Designing a nanobody against Plasmodium falciparum dynein light chain roadblock

The target is dynein light chain roadblock from Plasmodium falciparum.

Target sequence: MWVIGILVVNSEGLIIKSTFDQQQSDLHASLLTQLSKKARDVIRELDPQNDINFLRLRSKKHEIMIAPDKDYTLIVVQDPYADKEKS

Starting nanobody, numbered sequentially along the chain: QVQLQESGGGLVQPGGSLRLSCAASGSNFSTLYFGWYRQDPGKGRELVALILDIGATRYAGSVKGRFTISRDNAKNTVYLEMSSLKPEDTAVYYCNAIKVIRPGVLAQFWGQGTQVTVSS

Here is the predicted structure of the unmutated complex.
Amino acid sequence: MWVIGILVVNSEGLIIKSTFDQQQSDLHASLLTQLSKKARDVIRELDPQNDINFLRLRSKKHEIMIAPDKDYTLIVVQDPYADKEKS
Amino acid sequence: QVQLQESGGGLVQPGGSLRLSCAASGSNFSTLYFGWYRQDPGKGRELVALILDIGATRYAGSVKGRFTISRDNAKNTVYLEMSSLKPEDTAVYYCNAIKVIRPGVLAQFWGQGTQVTVSS
Repeated sequence: MWVIGILVVNSEGLIIKSTFDQQQSDLHASLLTQLSKKARDVIRELDPQNDINFLRLRSKKHEIMIAPDKDYTLIVVQDPYADKEKS
Repeated sequence: QVQLQESGGGLVQPGGSLRLSCAASGSNFSTLYFGWYRQDPGKGRELVALILDIGATRYAGSVKGRFTISRDNAKNTVYLEMSSLKPEDTAVYYCNAIKVIRPGVLAQFWGQGTQVTVSS
């Protein structure tokens, strides 16, 4: 397990903290905030008394974990296939 | 560069509590990000809790409300307070430290792991 980057955005999608360079920070914040809002809309449309807690995306290269909270959304991008041996 | 030493694991009954500690050395503690991960037998490691250098915290949904991550910059130690433990929490728990070398370039360090067993 290898973390590629960590990103924290506020409720409006503004970047509070990022381990990415500026270009990757802006790209991740913009795209993943939009995705998170849509995912929340889906959950609430299916059950208005429910809300999203956690969104986990697995792609060919990465896993993206999105954990929205009242004040902040934490985004962790990681490589689930990277070096598994521990030193 | 960064060395991590975990302690506090053990055997506990369902509904019980444990406090894990992770002592860190070898770098400026206050600038590091820390996480607790756990590994179920036969599965990969999953993030349990994360604490940033600025103190913001985040939790996996399965532990939110039951686990608390904290850091003590004066003692160079990260904690995981676990309460209302369930058999599903049984795993090896690993401390993780992340050092940002520069934007987009990270160095990561792992502890040896500590076993938590919740047995009914």

All structures and binding effects here are computed rather than measured, and they may be mistaken.

The first variant carries D53H in the binder's CDR2, which is predicted to be an affinity-reducing change. In the starting design, D53 forms a salt bridge with target K17. With histidine there, no reliable model of the complex emerges. Histidine cannot supply a negative charge, so loss of the ion pair is a likely cause. The starting design remains the incumbent, the best design so far.

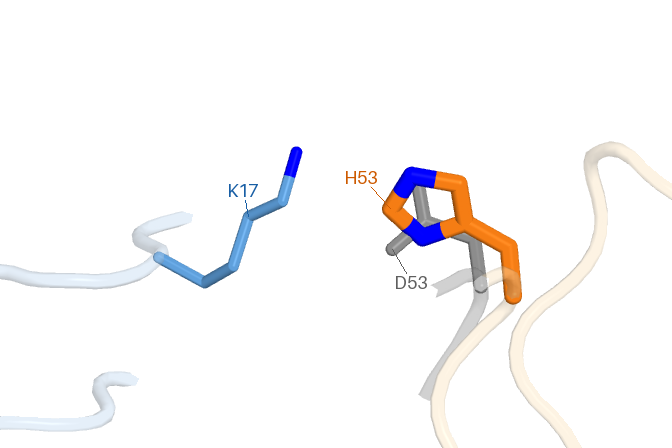
Binder change D53H beside target K17, with the old side chain in gray, the new one in orange and target residues in blue. Dashes in these pictures mark polar contacts in a single prediction; only those that persist from model to model count as bonds in the text.

In the I54V variant, the binder's predicted hold on the target is about the same. This CDR2 isoleucine only grazes target I16 and K17, and valine, one carbon smaller, still grazes K17. Elsewhere, binder R45 gains a contact with target M1. Trimming so marginal a contact appears to cost little, but it brings no clear benefit and is not kept.

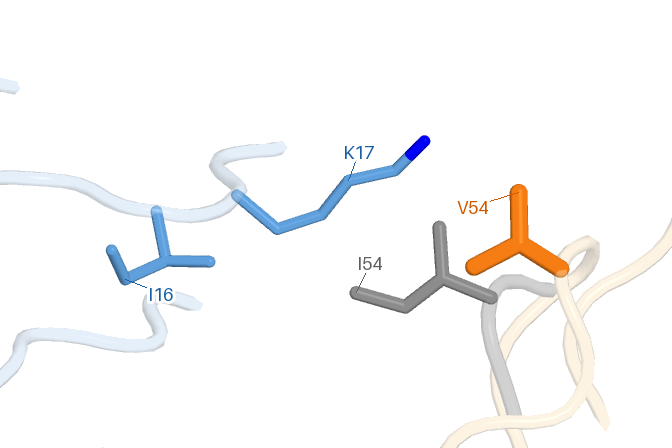
Binder change I54V with target I16 and K17.

With Y33D in CDR1, predicted recognition of the target is better. The tyrosine lies against target I6, K17 and T19, whereas the aspartate forms a salt bridge with K17. Binder L106 also reaches target I4, while binder L50 loses touch with target I6. A second carboxylate near the lysine plausibly outweighs the lost packing. This variant becomes the incumbent.

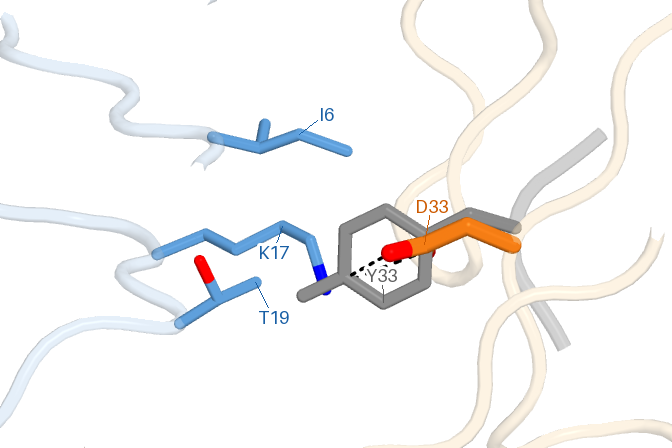
Binder change Y33D with target I6, K17 and T19.

For the binder in complex with the target, L52E is predicted to reduce affinity sharply. In the incumbent, this CDR2 leucine rests on target I6 and K17. Glutamate touches only K17, without forming a salt bridge, and the binder shifts on the target. New contacts appear with target V8, V76 and Q78, but the bridge from binder D53 to K17 is lost, as is packing by binder I54 and R58. The likely lesson is that a nearby lysine does not justify placing a charge against a hydrophobic residue such as I6. The incumbent stands.

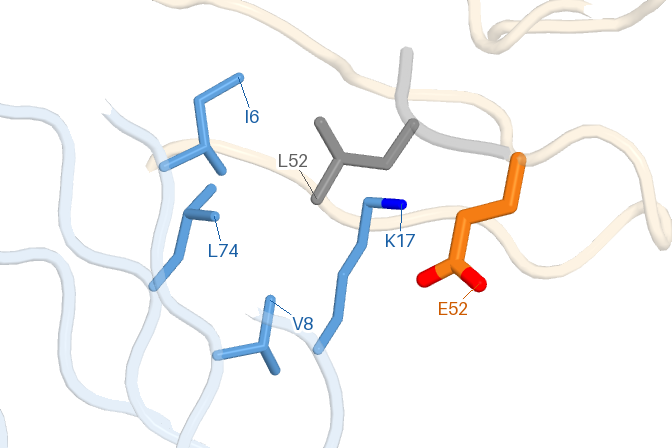
Binder change L52E with target I6, V8, K17 and L74.

In the I54Y variant, the binder's modelled hold is much weaker. The isoleucine, which in the incumbent packs against target V8 and K17, gives way to a large aromatic ring, and the complex can no longer be modelled with confidence. The ring may be too bulky for this position next to binder D53. The change is discarded.

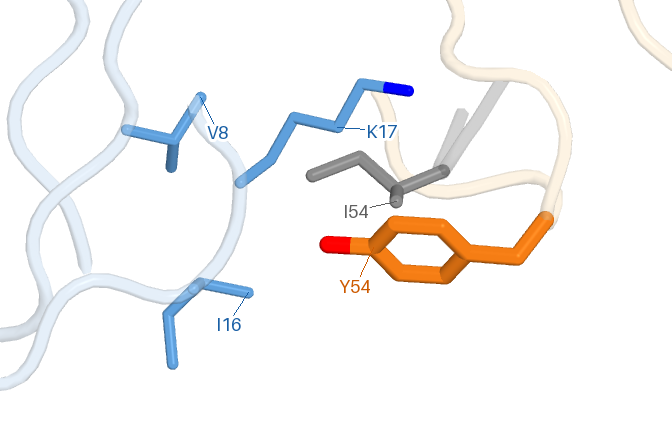
Binder change I54Y with target V8, I16 and K17.

When D53E and R58N in CDR2 are combined with L106Y in CDR3, predicted recognition is far poorer. Beforehand, D53 pairs with target K17, R58 lies across target F54, M65, A67 and L74, and L106 covers target I4 and T19. Afterward there is no dependable binding arrangement to inspect. A longer acid, a short polar residue on a hydrophobic patch and a bulkier CDR3 residue could each do harm, and their effects cannot be separated. None is kept.

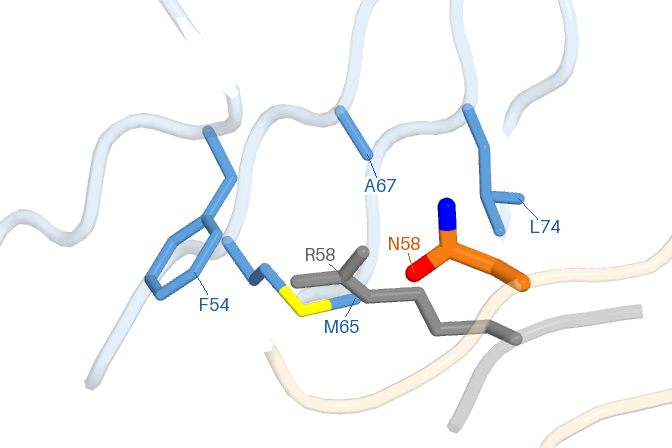
Binder change R58N with target F54, M65, A67 and L74.

The combination of D33Y, R58M and the CDR3 change Q108Y is predicted to enhance affinity. Restoring Y33 gives up its salt bridge with target K17 and recovers packing on I6, K17 and T19. M58 covers the same target residues as the arginine, F54, M65, A67 and L74, and adds V76. Y108 preserves the glutamine's hydrogen bond to the backbone of target V3 and also leans on W2. Binder Y37, in the framework, gains contact with W2 and a hydrogen bond to the V3 backbone, and binder L50 returns to target I6, although binder L52 leaves K17.

A flexible, uncharged methionine seems well matched to that hydrophobic patch, as does a tyrosine beside a tryptophan. No one change can take the credit, however, and the gain does not show that tyrosine beats aspartate at position 33. All three changes pass into the new incumbent.

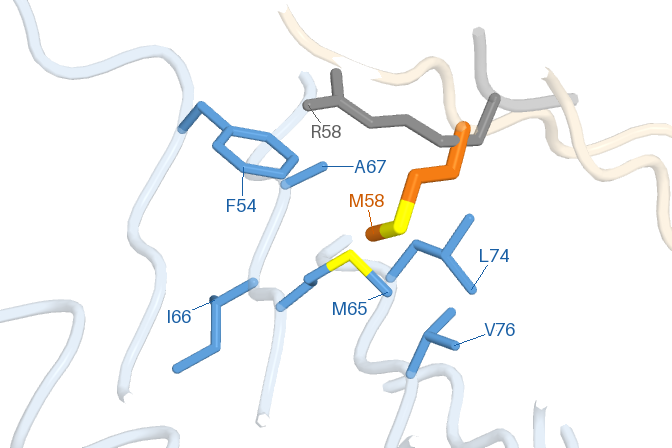
Binder change R58M with target F54, M65, I66, A67, L74 and V76.

In the I54S variant, the binder's computed hold is weaker. Isoleucine packs against target K17, while serine makes no lasting contact with the target. Lysine has a hydrocarbon stem beneath its charged tip, and serine is probably too small and polar to cover it. I54 stays.

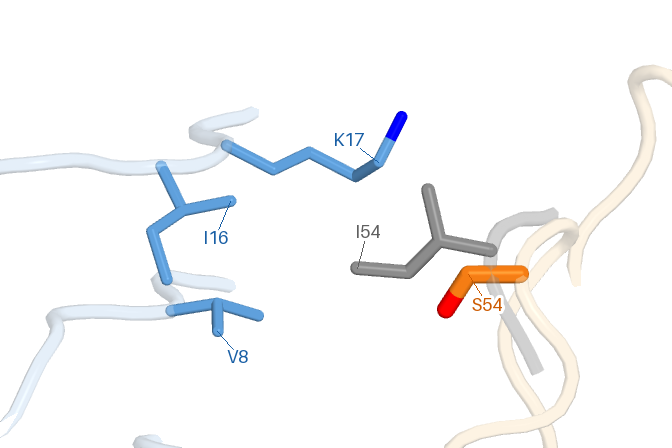
Binder change I54S with target V8, I16 and K17.

With V100A, G104S and L106I together in CDR3, predicted recognition is poorer. Valine packs on target T19, which alanine hardly reaches. S104 retains the glycine's main-chain hydrogen bond with T19 and adds a bond to the backbone of target D21, and I106 touches target I4 and T19 as leucine does. Binder Y108 gains packing on target V3, but binder Y37 loses its contacts with W2 and V3, and binder L50 loses target V76. The extra hydrogen bond apparently fails to offset these losses, which cannot be traced to any single change. The incumbent is retained.

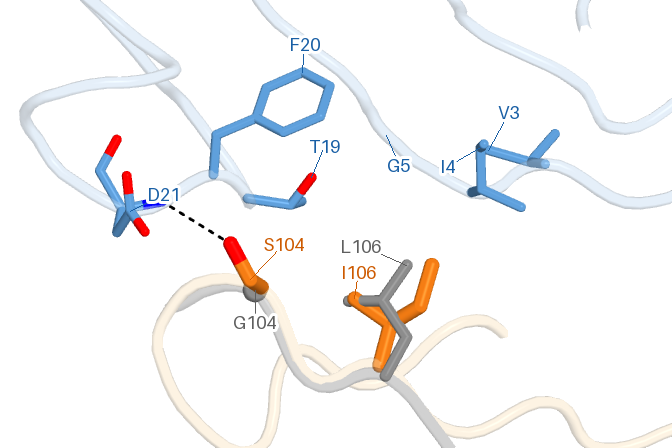
Binder changes L106I and G104S with target V3, I4, G5, T19, F20 and D21.

Taken together, L50M in CDR2 and P103N and G104Q in CDR3 are predicted to reduce affinity. L50 spans target I6 and V76, but methionine keeps only V76. Position 103 trades contact with target D21 for T19, and Q104 merely brushes T19, where glycine makes a main-chain hydrogen bond. The binder gains contacts with target M65, I66 and Y72, yet its Y33 loses T19 and its Y37 loses W2 and V3. Replacing both proline and glycine may reshape the loop, though the methionine could contribute too. The set is dropped.

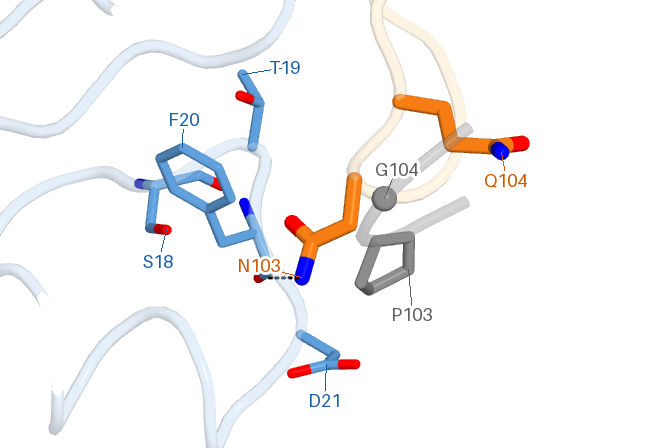
Binder changes P103N and G104Q with target S18, T19, F20 and D21.

In the Y59F variant, the binder's predicted hold is essentially unchanged. Either ring at this CDR2 position makes only glancing contact with target F54, so the tyrosine's hydroxyl seems to contribute little. The incumbent keeps Y59.

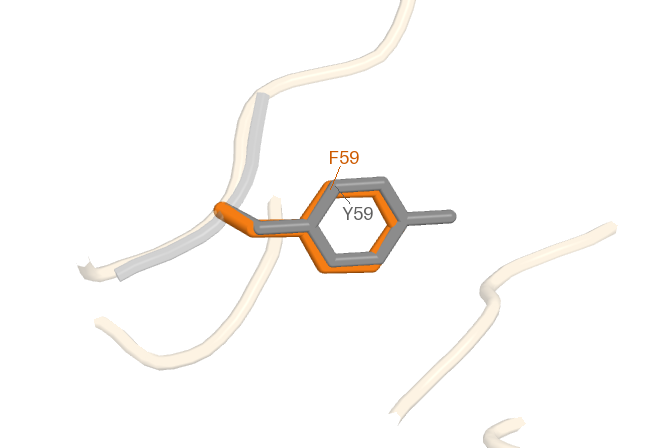
Binder change Y59F, with no target residue near enough to be drawn.

With L50F in CDR2 and I98Y and G104Y in CDR3, computed recognition is far poorer. In the incumbent, L50 contacts target I6 and V76, I98 contacts target V3, and G104 bonds to the main chain of target T19. The variant yields no trustworthy model of the complex. Three aromatic rings in place of smaller residues may overcrowd the interface, but the share of each is unknown. None is carried forward.

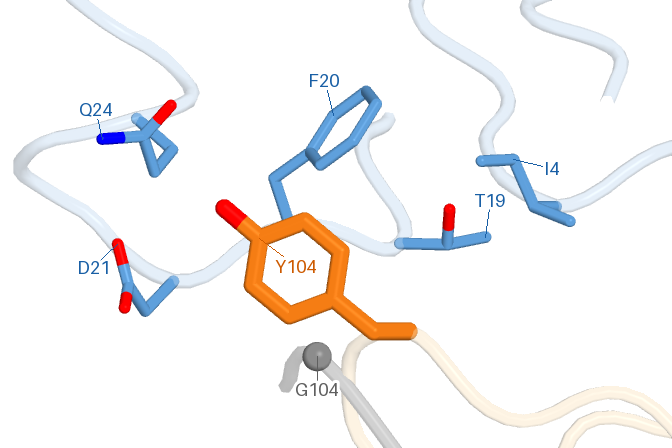
Binder change G104Y with target I4, T19, F20, D21 and Q24.

For the modelled complex, A56I in CDR2 is an affinity-enhancing change. Alanine touches only target Y72. Isoleucine keeps that contact and extends to V8 and L74, with no contacts lost elsewhere. The branched hydrocarbon side chain appears to fill a hydrophobic space that a methyl group leaves open. This variant becomes the incumbent.

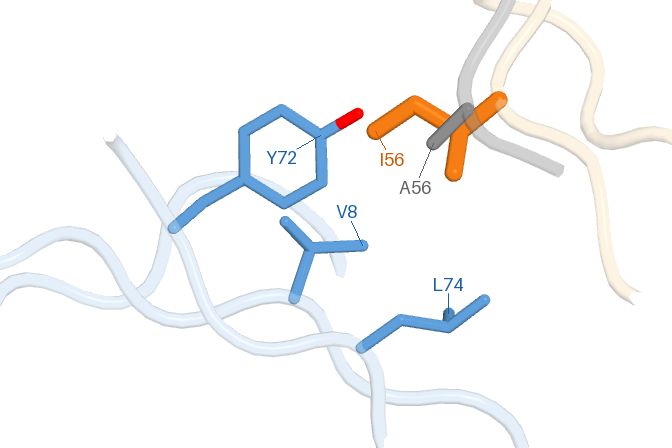
Binder change A56I with target V8, Y72 and L74.

In the I54L variant, the binder's expected hold is weaker. Both isomers pack against target K17, so the contacts do not explain the difference. Isoleucine and valine both branch at the beta carbon, unlike leucine, serine and tyrosine, which hints that this shape suits the loop, although valine was tried on an earlier incumbent. I54 is kept.

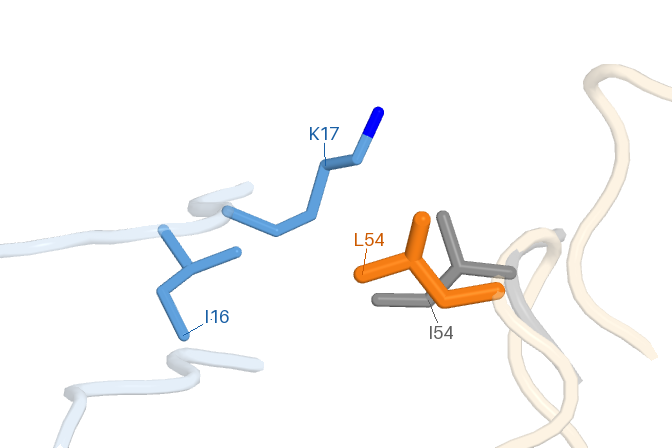
Binder change I54L with target I16 and K17.

With L50Y, predicted recognition is much poorer. Leucine sits on target I6 and V76, whereas tyrosine keeps I6 and exchanges V76 for V3. Binder R45 loses its main-chain hydrogen bond with target M1, binder L47 leaves target Q78, and binder I56 leaves target L74. Such scattered losses suggest that the ring disturbs the seating of the whole binder. The incumbent stands.

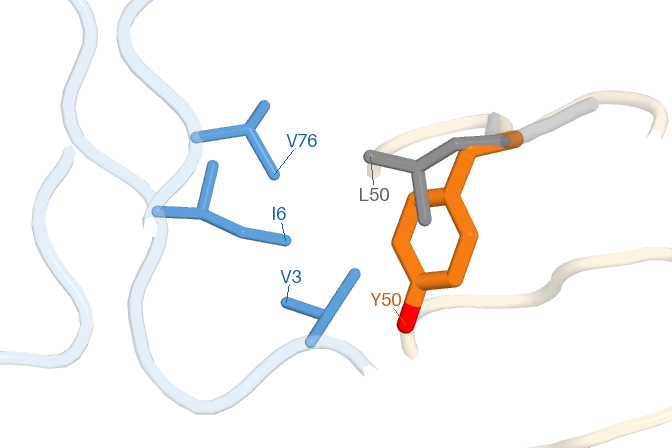
Binder change L50Y with target V3, I6 and V76.

L50F, now on its own, is predicted to be an affinity-reducing change. Like tyrosine, phenylalanine touches target V3 and I6 and gives up V76. Binder L47 again loses target Q78, and binder M58 loses target F54. The penalty is smaller than with tyrosine, suggesting that the ring itself fits poorly and that a hydroxyl among hydrophobic residues adds to the cost. L50 stays.

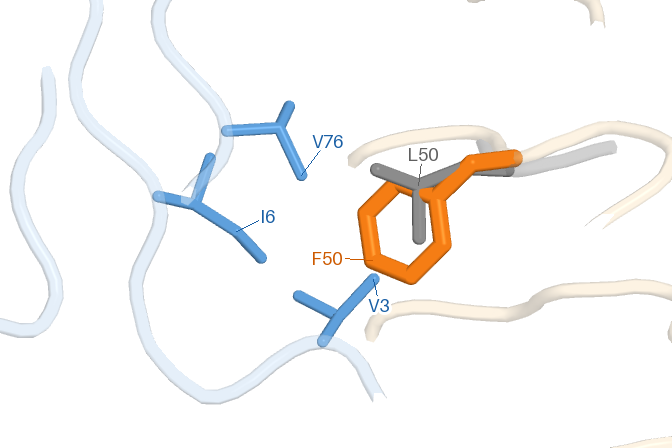
Binder change L50F with target V3, I6 and V76.

In the L106F variant, the binder's modelled hold is weaker. Phenylalanine keeps the leucine's contacts with target I4 and T19 and adds V3 and G5. However, binder Y37 no longer packs on target W2, nor binder V100 on T19. The ring seems to win its contacts at the expense of other binder residues, and it is not adopted.

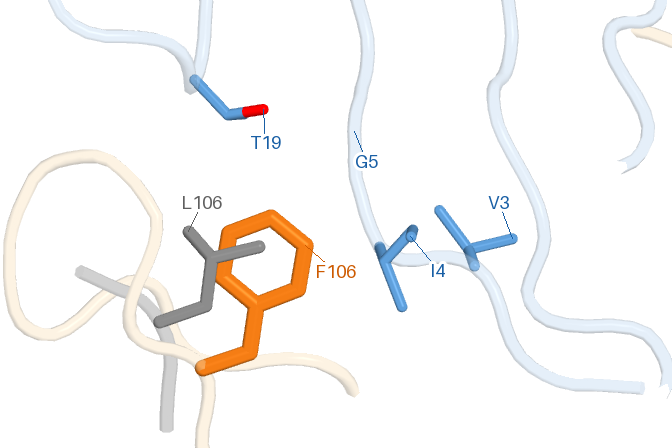
Binder change L106F with target V3, I4, G5 and T19.

With I56G, predicted recognition is poorer. The isoleucine's packing on target V8, Y72 and L74 shrinks to a faint touch on Y72, and binder I54 loses target K17. Glycine leaves the hydrophobic space empty and may loosen CDR2 as well. This agrees with the comparison of alanine and isoleucine, and I56 is retained.

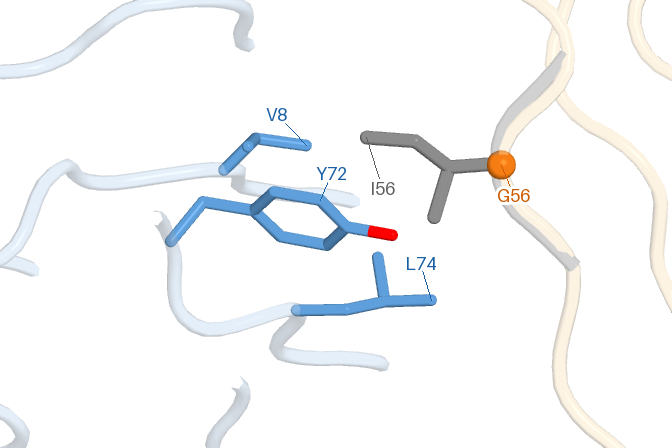
Binder change I56G with target V8, Y72 and L74.

For the binder in complex with the target, P103V is predicted to reduce affinity greatly. Proline and valine both pack against target D21, and the only contact lost is between binder V100 and target T19. That hardly accounts for so large an effect. Proline restricts the backbone, so it may serve to hold CDR3 in shape. The change is discarded.

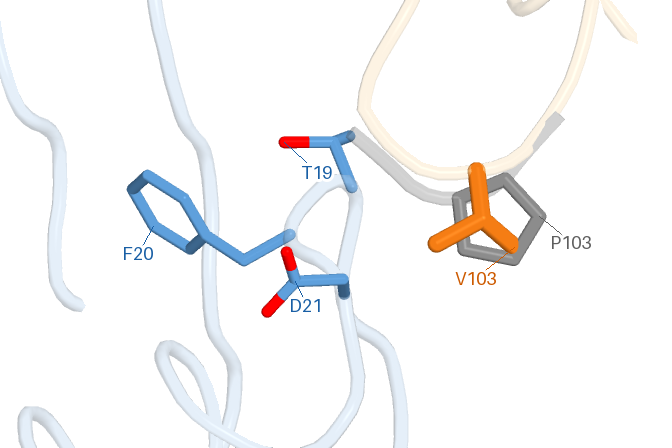
Binder change P103V with target T19, F20 and D21.

The best design overall is the incumbent established by A56I. It differs from the start by A56I, R58M and Q108Y, with position 33 back at tyrosine. Its interface is modelled with confidence, and it is predicted to bind far better than the starting design.

Final sequence: QVQLQESGGGLVQPGGSLRLSCAASGSNFSTLYFGWYRQDPGKGRELVALILDIGITMYAGSVKGRFTISRDNAKNTVYLEMSSLKPEDTAVYYCNAIKVIRPGVLAYFWGQGTQVTVSS

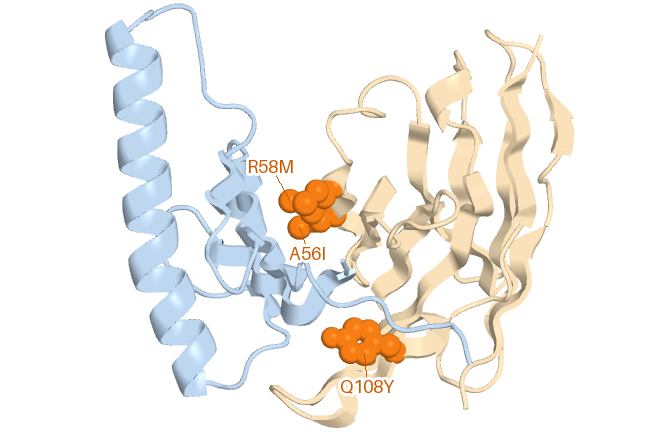
The final complex, with the target in pale blue, the binder in pale orange and the side chains that differ from the start as orange spheres.

The predictions favor a binder that covers the hydrophobic face of the target's strands with flexible or branched nonpolar side chains. Binder L50 fits target I6 and V76, L52 fits I6 and L74, and I56 fits V8, Y72 and L74. Binder M58 lies across target F54, M65, L74 and V76, though its benefit is seen only alongside other changes. At target K17, the predictions favor aspartate at binder position 53 for the charge, a beta-branched hydrophobic residue at 54, and either tyrosine or aspartate at 33.

In CDR3, the favored design keeps P103 against target D21, G104 bonded to the main chain of T19, and aliphatic residues at 98, 100 and 106 over target V3, I4 and T19. At the target's N-terminus, binder Y37 and Y108 bond to the V3 backbone, Y37 and W110 pack on W2, and R45 pairs with the main chain of M1. The predictions argue against aromatic rings at binder positions 50, 54 and 106, a negative charge at 52, loss of the charge at 53, very small residues at 54 or 56, and replacement of the proline at 103.